The target was a bacterial tRNA (guanine-N(7)-)-methyltransferase, or possibly one domain of it: MQTMNHKEFPFQFESTKKILLFPENETRFKGDVLEIGPGRGDVLFGLAKSNPTKRFVAIEIGKKRFYKLKERIPKRGLNNILLFGGNARIVLPFYFKEEGSFETIMVLFPDPWPKGRHAFRRLLSVEFITLLSFHLKKRGHLIMASDDKNYIDWVLENMTKISGFKNTMHPETFSQRIEELSESYFENKWKKLGRTNYFLKYEKI

The starting binder was a nanobody of 115 residues: EVQLVESGGGLVQAGESLRLSCAASGSIADAIYAGWYRQPPGKQREGVAAITTDDETGYAESVKGRFAISKANAKNTVYLQMNSLRPEDTAVYYCKVFKRGHAYWGQGTQVTVSS

Structure prediction before any mutation:
């Protein structure tokens, strides 16, 4: 059985060109559910607690957020989470099988970078979603969320350029609710702040 | 389809340096990921170094500070500079490029570091 619950990456951050540290004494990892950019971990921890037999993988590029997650996981007694610090574009191909192992991949509320001069920083580009698809099982789900309508419209456009996905919300293109996260503390907190949330859910065919 | 050919391997003594090259048959400028992996004798293949389109790099802890990955898009080539080599670095080294939803691998080049 793969041990998932307490992986630690020595953090090393260098100006302009980041050097990401990876565990070198591990074989290729496996996971069932992947979250990219878990932030404070509210969704990650809730889902991991509710699904103790599933293996969760989280990838966090933010140094402060990574160390807070590293601290909070053992405090919550969770032993089914594998945490990586670094760029998902490096972590995924470095440590995970080339052909899909994840049944679910979630990218929730990434930074929207609304000004045109910053758009290159948006996470859910065609290229990045294509990488995620490579690691997603057939019939697996890609769940994406934002409270920025322009960001969601951009992601919807990107999805039209990628074959092999079915929008599970057809004939609607997005939803303001998603059942997998309806019991989530994070989703309820955002609704209490009066924000409109846009959820996308695609199935890999 | 992209073909990758590694070169620059060989037999060296501990403490010496080698530079590996990975020549691609097509453009690597739009490759989301390029990297070097190695397979030590009798062990599974493991990641060594990676570089993204935006020149962000990552390294295995065992090689950090000794190895440097780079790329030359104009030459469609990925490099691995290996300094202060140790016997534990003995392995077949493979290049990998991920482009347009496909992973491409080279055939590998042998690096042997004697004590």
């Amino acid at each position: 059985m793969q041990t998932m619950n307490h992986k630690e990456f020595p953090f090393q951050f260098e100006s302009t060109k980041k050097i990401l540290l990876f565990p070198e004494n591990e074989t290729r990892f496996k996971g069932d559910v992947l979250e990219i950019g878990p932030g404070r971990g509210d969704v990650l921890f809730g889902l991991a607690k509710s699904n103790p037999t599933k293996r969760f993988v989280a990838i966090e590029i933010g140094k402060k957020r990574f160390y807070k997650l590293k601290e909070r996981i053992p405090k919550r007694g969770l032993n089914n989470i594998l945490l990586f610090g670094g760029n998902a574009r490096i972590v995924l191909p470095f440590y995970f099988k080339e052909e899909g192992s994840f049944e679910t991949i979630m990218v929730l509320f990434p930074d929207p970078w609304p000004k045109g001069r910053h758009a290159f920083r948006r996470l859910l580009s065609v290229e990045f979603i294509t990488l995620l698809s490579f690691h997603l099982k057939k019939r697996g789900h890609l769940i994406m969320a934002s409270d920025d309508k322009n960001y969601i419209d951009w992601v919807l456009e990107n999805m039209t350029k990628i074959s092999g996905f079915k929008n599970t919300m057809h004939p609607e293109t997005f939803s303001q609710r998603i059942e997998e996260l309806s019991e989530s503390y994070f989703e309820n907190k955002w609704k209490k702040l009066g924000r409109t949330n846009y959820f996308l859910k695609y199935e890999k065919i | 389809e992209v073909q990758l050919v590694e070169s620059g391997g060989g037999l060296v003594q501990a403490g010496e340096s080698l530079r590996l090259s990975c020549a691609a048959s097509g453009s690597i400028a739009d490759a989301i990921y390029a990297g070097w992996y190695r397979q030590p004798p009798g062990k599974q293949r493991e990641g060594v170094a990676a570089i993204t389109t935006d020149d962000e790099t990552g390294y295995a802890e065992s090689v950090k500070g000794r190895f440097a990955i780079s790329k030359a898009n104009a030459k469609n080539t990925v490099y691995l500079q290996m300094n202060s080599l140790r016997p534990e670095d003995t392995a077949v080294y493979y290049c990998k490029v991920f482009k347009r939803g496909h992973a491409y691998w080279g055939q590998g080049t042998q690096v042997t570091v004697s004590s």

The site was a mostly helical patch where the target's hydrophobic Ile90, Pro93, Phe94, Leu131 and Phe134 lay among Asn87, Arg89, Glu98 and Glu127. The nanobody covered it with Ile32 and Tyr33 of CDR1, framework Tyr37, Ala50 and Thr52 of CDR2, and Phe98 of CDR3. Its Glu56 and Lys96 added polar links. Numbering is sequential along each chain and follows no antibody scheme. All structures and binding effects were computed, and none was tested by experiment.

## Mutant 1: binder positions 55 and 96

With tryptophan in place of Asp55 in CDR2 and asparagine in place of Lys96 in CDR3, the nanobody was predicted to bind worse than the starting design, which remained the incumbent. Asp55 had no regular partner, whereas Lys96 had formed a salt bridge with target Glu98. The mutant could not be placed reliably. Losing the long, charged lysine may have hurt, but so may adding the bulky tryptophan.

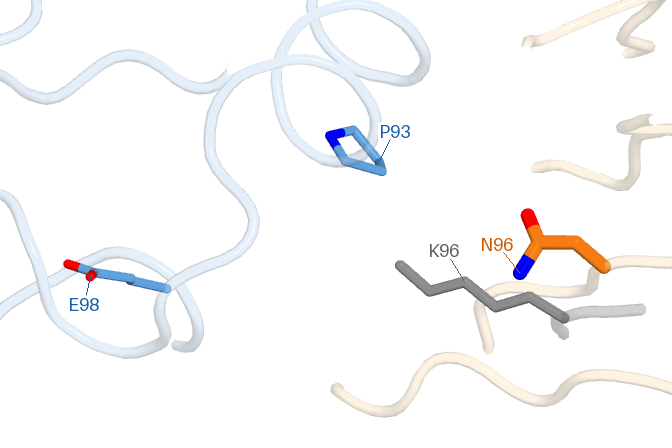
Asparagine (orange) in place of Lys96 (gray), with target Pro93 and Glu98 (blue). Here and below, any dashes link polar atoms that lie close in one sampled model; the text follows the consensus of the predictions, so the two can differ.

## Mutant 2: binder positions 56 and 99

Isoleucine in place of Glu56 in CDR2 and arginine in place of Lys99 in CDR3 gave a mutant that was superior by the score and became the incumbent. Glu56 had hydrogen-bonded to target Asn87, while isoleucine only grazed Asn87 and Ile90. Neither residue at 99 engaged the target steadily. Elsewhere, binder Ile32 gained packing against target Phe128, and binder Phe98 against Thr130. The benefit may therefore have been indirect, and neither swap could be credited alone.

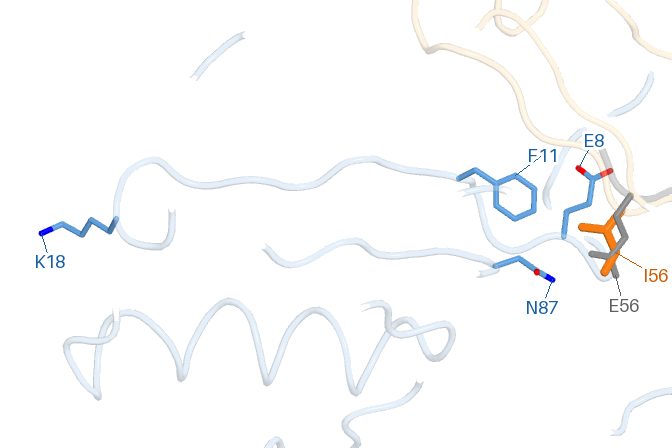
Isoleucine in place of Glu56, with target Glu8, Phe11, Lys18 and Asn87.

## Mutant 3: binder position 56

Histidine in place of Ile56 made predicted binding far worse. The isoleucine's light touch on target Asn87 and Ile90 gave way to a complex with no dependable arrangement. So little contact hardly explained so large a loss, though a rigid, polar ring may have fitted poorly here.

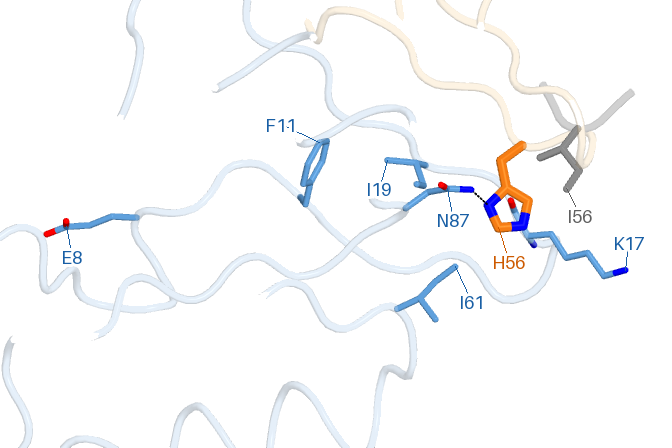
Histidine in place of Ile56, with target residues including Phe11, Ile19 and Asn87.

## Mutant 4: binder positions 56 and 98

Aspartate in place of Ile56 and isoleucine in place of Phe98 left the design about level by the score, so the incumbent stayed. Aspartate restored the hydrogen bond to target Asn87. Where phenylalanine had covered target Thr130, Leu131 and Phe134, the smaller isoleucine met Pro93 and Leu131. The binder shifted, and its Lys96 regained the salt bridge to target Glu98. Polar gains may have offset the lost aromatic packing.

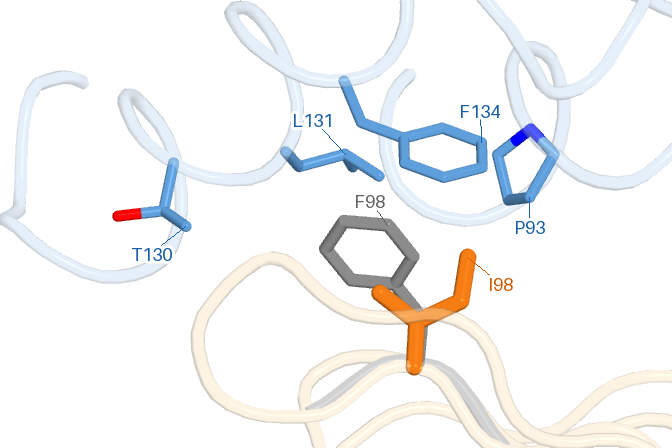
Isoleucine in place of Phe98, with target Pro93, Thr130, Leu131 and Phe134.

## Mutant 5: binder positions 32 and 57

The mutant with glutamine in place of Ile32 in CDR1 and tryptophan in place of Thr57 in CDR2 was far inferior by the score. Ile32 had rested against target Arg89, Glu127 and Phe128, and Thr57 had hydrogen-bonded to target Glu8. No trustworthy complex emerged. Either making a hydrophobic contact polar or replacing a small hydroxyl side chain with a large ring could have been responsible.

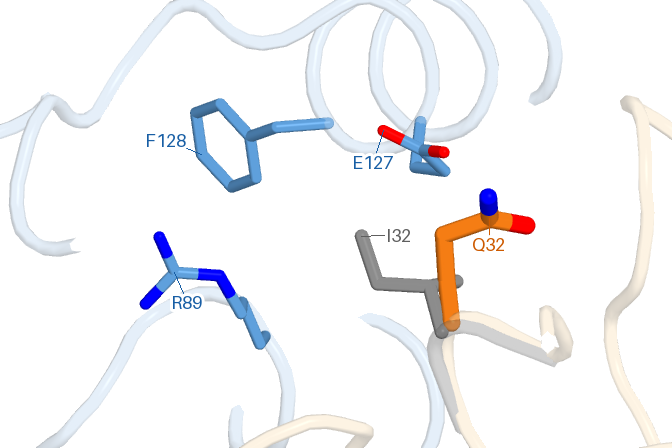
Glutamine in place of Ile32, laid onto the earlier design's pose, with target Arg89, Glu127 and Phe128.

## Mutant 6: binder positions 33 and 98

Phenylalanine in place of Tyr33 in CDR1, together with asparagine in place of Phe98, was predicted to worsen binding. The ring at 33 moved from target Ile90 and Pro93 to Pro93 and Phe94. Asparagine hydrogen-bonded to target Glu98 but gave up the packing on Thr130, Leu131 and Phe134. As the binder shifted, its Lys96 paired with target Glu98 and its Ile32 left Arg89 and Phe128. The new polar links apparently did not repay the lost packing.

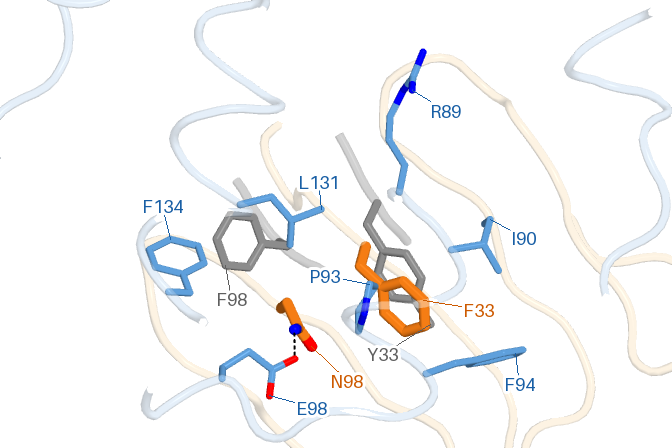
Phenylalanine in place of Tyr33 and asparagine in place of Phe98, with target residues including Pro93, Phe94, Glu98 and Phe134.

## Mutant 7: binder position 52

With tyrosine in place of Thr52 in CDR2, the design was predicted to bind far worse. Threonine had sat against target Ile90, and the mutant found no convincing position on the target. A space suited to a short, branched side chain probably could not take a rigid phenol ring.

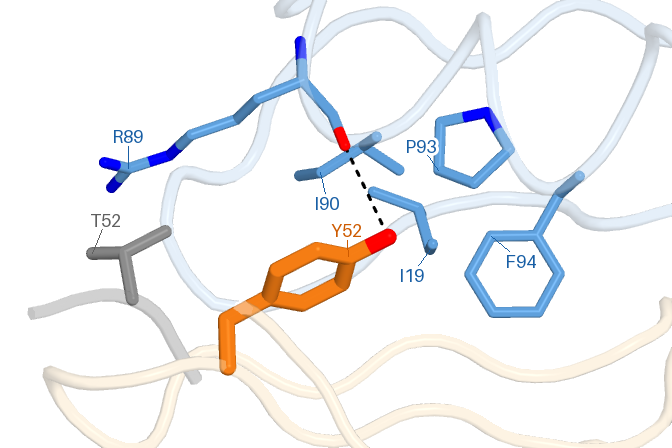
Tyrosine in place of Thr52, with target Ile19, Arg89, Ile90, Pro93 and Phe94.

## Mutant 8: binder positions 55 and 57

Two CDR2 swaps, glutamate in place of Asp55 and proline in place of Thr57, proved far inferior by the score. Asp55 had lacked a steady contact, and the mutant's placement was too uncertain to read. Proline removed the hydroxyl at a position that had bonded to target Glu8. It also lacks a backbone NH and may have distorted CDR2, although its effect was not isolated.

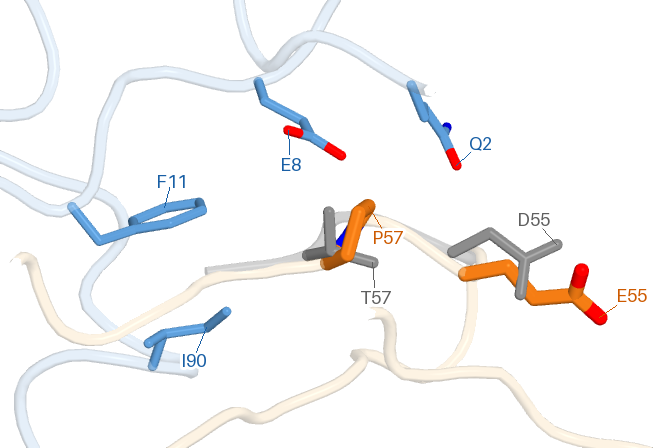
Proline in place of Thr57 and glutamate in place of Asp55, laid onto the earlier design's pose, with target Gln2, Glu8, Phe11 and Ile90.

## Mutant 9: binder positions 33 and 56

Predicted binding fell sharply with tryptophan in place of Tyr33 and phenylalanine in place of Ile56. Tyr33 had lain against target Ile90 and Pro93, and Ile56 had brushed Asn87 and Ile90. The new contacts could not be assigned with confidence. Both swaps added bulk near target Ile90, so crowding was plausible, in keeping with the earlier histidine at 56.

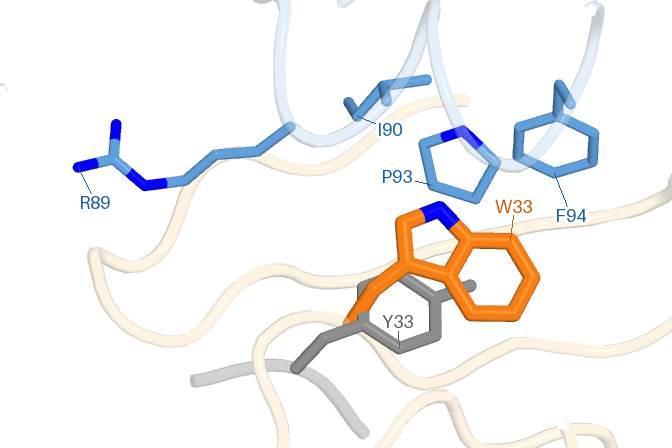
Tryptophan in place of Tyr33, with target Arg89, Ile90, Pro93 and Phe94.

## Mutant 10: binder position 101

Serine in place of Gly101 in CDR3 was far inferior by the score. Glycine had only skimmed target Thr130 and Phe134, yet the mutant had no well-defined binding geometry. The loop may have needed a backbone turn that glycine adopts easily, or lacked room for even a small side chain.

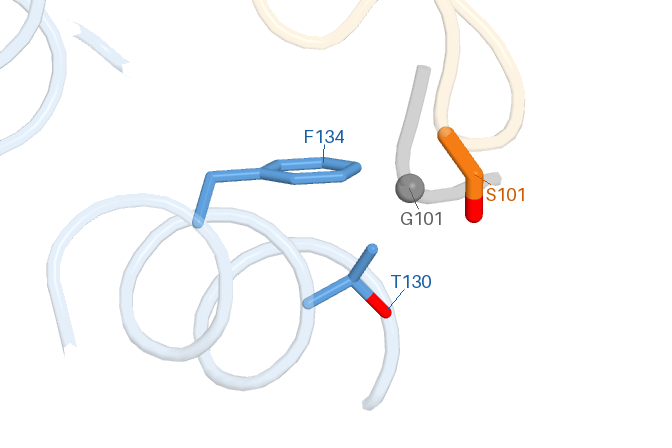
Serine in place of Gly101, with target Thr130 and Phe134.

## Mutant 11: binder position 98

The mutant carrying tyrosine in place of Phe98 was predicted to bind far worse. Phenylalanine had nestled against target Thr130, Leu131 and Phe134, and one added hydroxyl left the complex unresolved. The hydroxyl may have overfilled the space or been buried without a partner. Overfilling would fit the milder results of the two mutants with smaller residues here, though each carried a second swap.

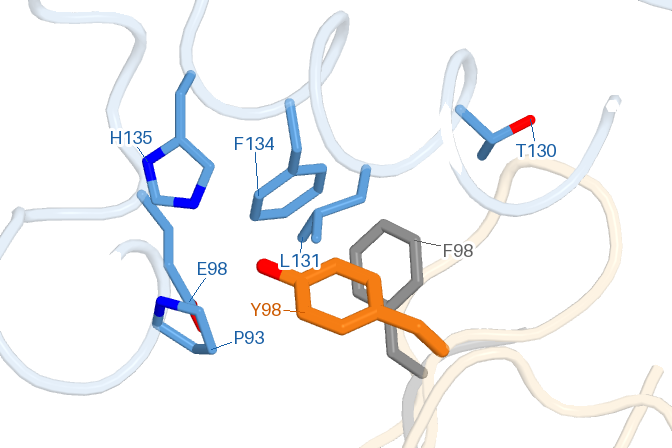
Tyrosine in place of Phe98, with target residues including Thr130, Leu131 and Phe134.

## Mutant 12: binder position 103

With tyrosine in place of Ala103 in CDR3, the design was predicted to bind better and became the incumbent. Alanine had reached only target Phe134. Tyrosine kept that contact, extended to target Pro93 and Glu98, and hydrogen-bonded to His135. This lone swap probably helped because the site offered both a surface for the ring and a polar partner.

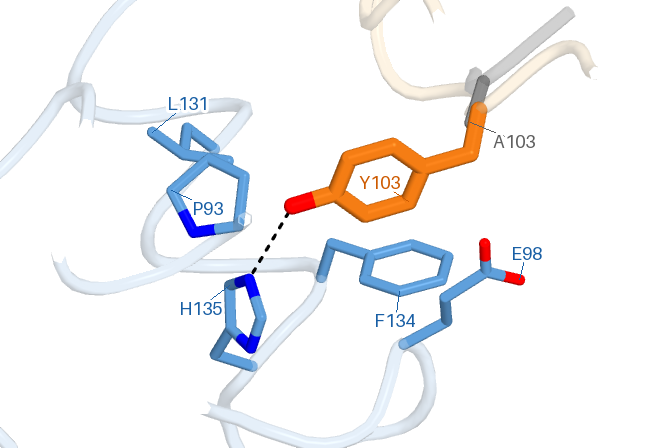
Tyrosine in place of Ala103, with target Pro93, Glu98, Leu131, Phe134 and His135.

## Mutant 13: binder positions 33 and 101

Arginine in place of Tyr33 and serine in place of Gly101 left the design far inferior to the new incumbent by the score. No credible pose emerged. Arginine put a charge where a ring had covered hydrophobic target Ile90 and Pro93. However, the serine had already been very costly alone, so the result said little about arginine.

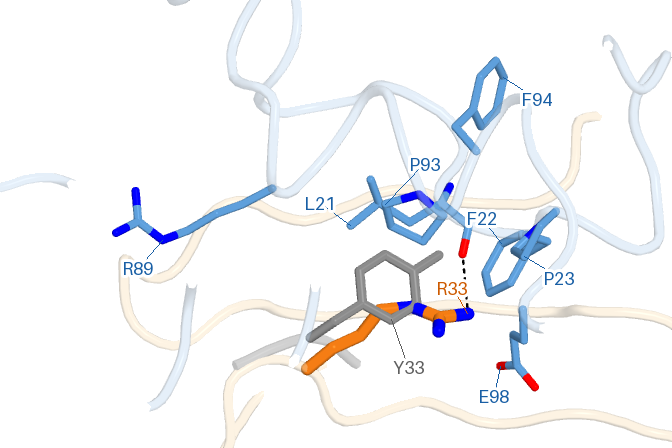
Arginine in place of Tyr33, with target residues including Arg89, Pro93 and Phe94.

## Mutant 14: binder positions 57 and 103

Leucine in place of both Thr57 and Tyr103 gave a mutant predicted to bind far worse. In this incumbent, Thr57 had lightly touched target Lys18, Ile19 and Ile90, and its replacement held no lasting contact. Leu103 kept target Phe134 but lost Pro93, Glu98 and the hydrogen bond to His135. That loss likely contributed, despite firmer packing of binder Ile56 against target Asn87.

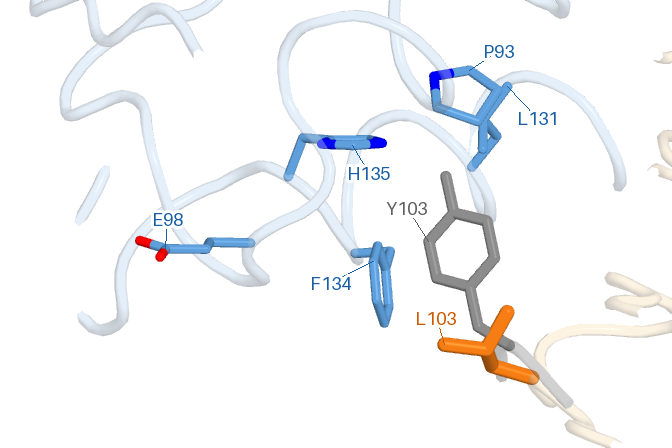
Leucine in place of Tyr103, with target Pro93, Glu98, Leu131, Phe134 and His135.

## Mutant 15: binder positions 33 and 58

Phenylalanine in place of Tyr33, with glutamate in place of Gly58 in CDR2, was superior by the score, and both swaps passed into the incumbent. Phe33 retained target Ile90 and Pro93 and added Phe94. Glycine had scarcely reached target Phe22 and Ile90, whereas glutamate packed against Leu21 and Ile90, presumably through its methylene groups.

The binder also shifted, bringing its Ile32 onto target Leu131, its Thr52 onto Arg89 and its framework Ala60 onto Phe22. Broader packing probably explained the gain, but neither swap was tested alone.

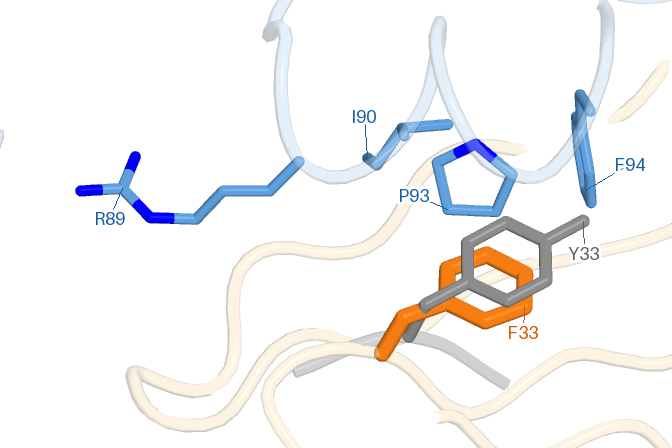
Phenylalanine in place of Tyr33, with target Arg89, Ile90, Pro93 and Phe94.

## Mutant 16: binder position 52

Lysine in place of Thr52 was inferior by the score. Like threonine, it lay against target Arg89 and Ile90, but the binder moved. Its Glu58 gained contact with target Thr16 and Phe94, including a hydrogen bond to the Thr16 backbone, while its Tyr37 lost Phe94 and its Ala60 lost Phe22. Lysine's length, or its charge beside an arginine, may have forced a poorer fit.

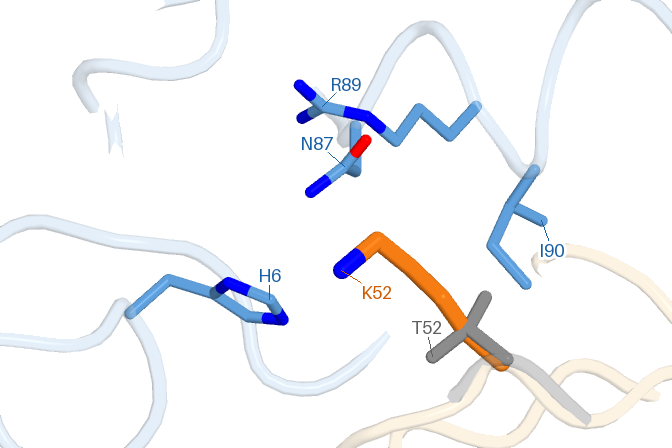
Lysine in place of Thr52, with the old binder laid onto the new pose and target His6, Asn87, Arg89 and Ile90 drawn.

## Mutant 17: binder positions 30 and 103

With asparagine in place of Asp30 in CDR1 and leucine in place of Tyr103, the nanobody was predicted to bind far worse. Asparagine sat more closely against target Glu127 than aspartate had. Leucine lost target Pro93 and the bond to His135, and hardly reached Phe134. The pose changed, taking binder Ala60 off target Phe22. Both Leu103 mutants thus suggested that the tyrosine mattered, although each had a second swap.

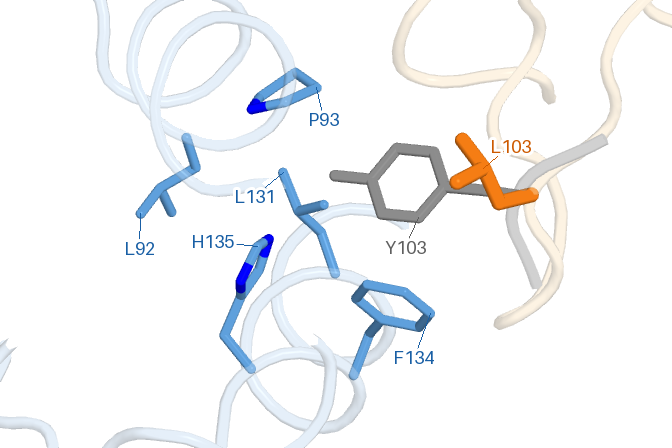
Leucine in place of Tyr103, with target Leu92, Pro93, Leu131, Phe134 and His135.

## The best design and what the predictions favored

The best design overall was mutant 15: EVQLVESGGGLVQAGESLRLSCAASGSIADAIFAGWYRQPPGKQREGVAAITTDDITEYAESVKGRFAISKANAKNTVYLQMNSLRPEDTAVYYCKVFRRGHYYWGQGTQVTVSS

It carried phenylalanine in place of Tyr33, isoleucine in place of Glu56, glutamate in place of Gly58, arginine in place of Lys99 and tyrosine in place of Ala103. It was predicted to bind far better than the starting nanobody, with moderate confidence in the modeled interface.

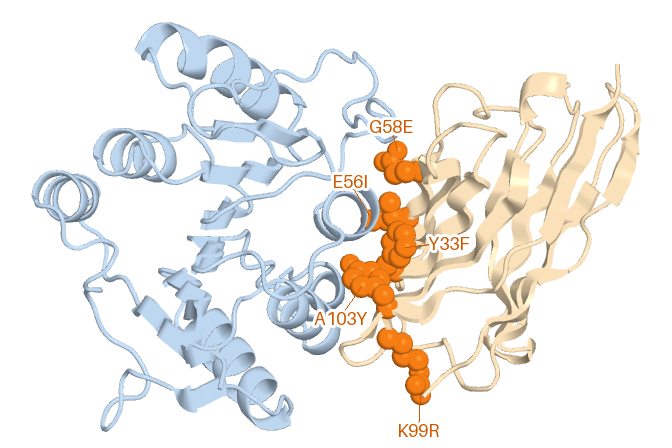
The whole final complex, with the target pale blue, the binder pale orange and the side chains that differ from the start as orange spheres.

The predictions favored broad, closely fitted, largely hydrophobic coverage. Binder Phe33, Tyr37 and the small Ala50 covered the target's Ile90, Pro93 and Phe94 patch, while the aliphatic Ile32 met target Arg89, Glu127 and Leu131. In CDR3, a plain phenyl ring at 98 suited target Thr130, Leu131 and Phe134. Position 103 did best with a ring able to hydrogen-bond to target His135, the only gain traced to a single swap. Binder Tyr37 and Lys96 bonded to the backbone of target Pro93, and binder Glu58 and Ala60 extended the interface to target Leu21 and Phe22.

The predictions also favored keeping a compact threonine at binder position 52, a side chain without a ring at 56 and glycine at 101. Single swaps argued against tyrosine or lysine at 52, histidine at 56, tyrosine at 98 and serine at 101. Paired swaps argued less firmly against glutamine at 32, tryptophan at 33, replacing Thr57, asparagine at 96 or 98, and leucine at 103. Extra polar links brought no net predicted gain when packing around target Phe134 was given up.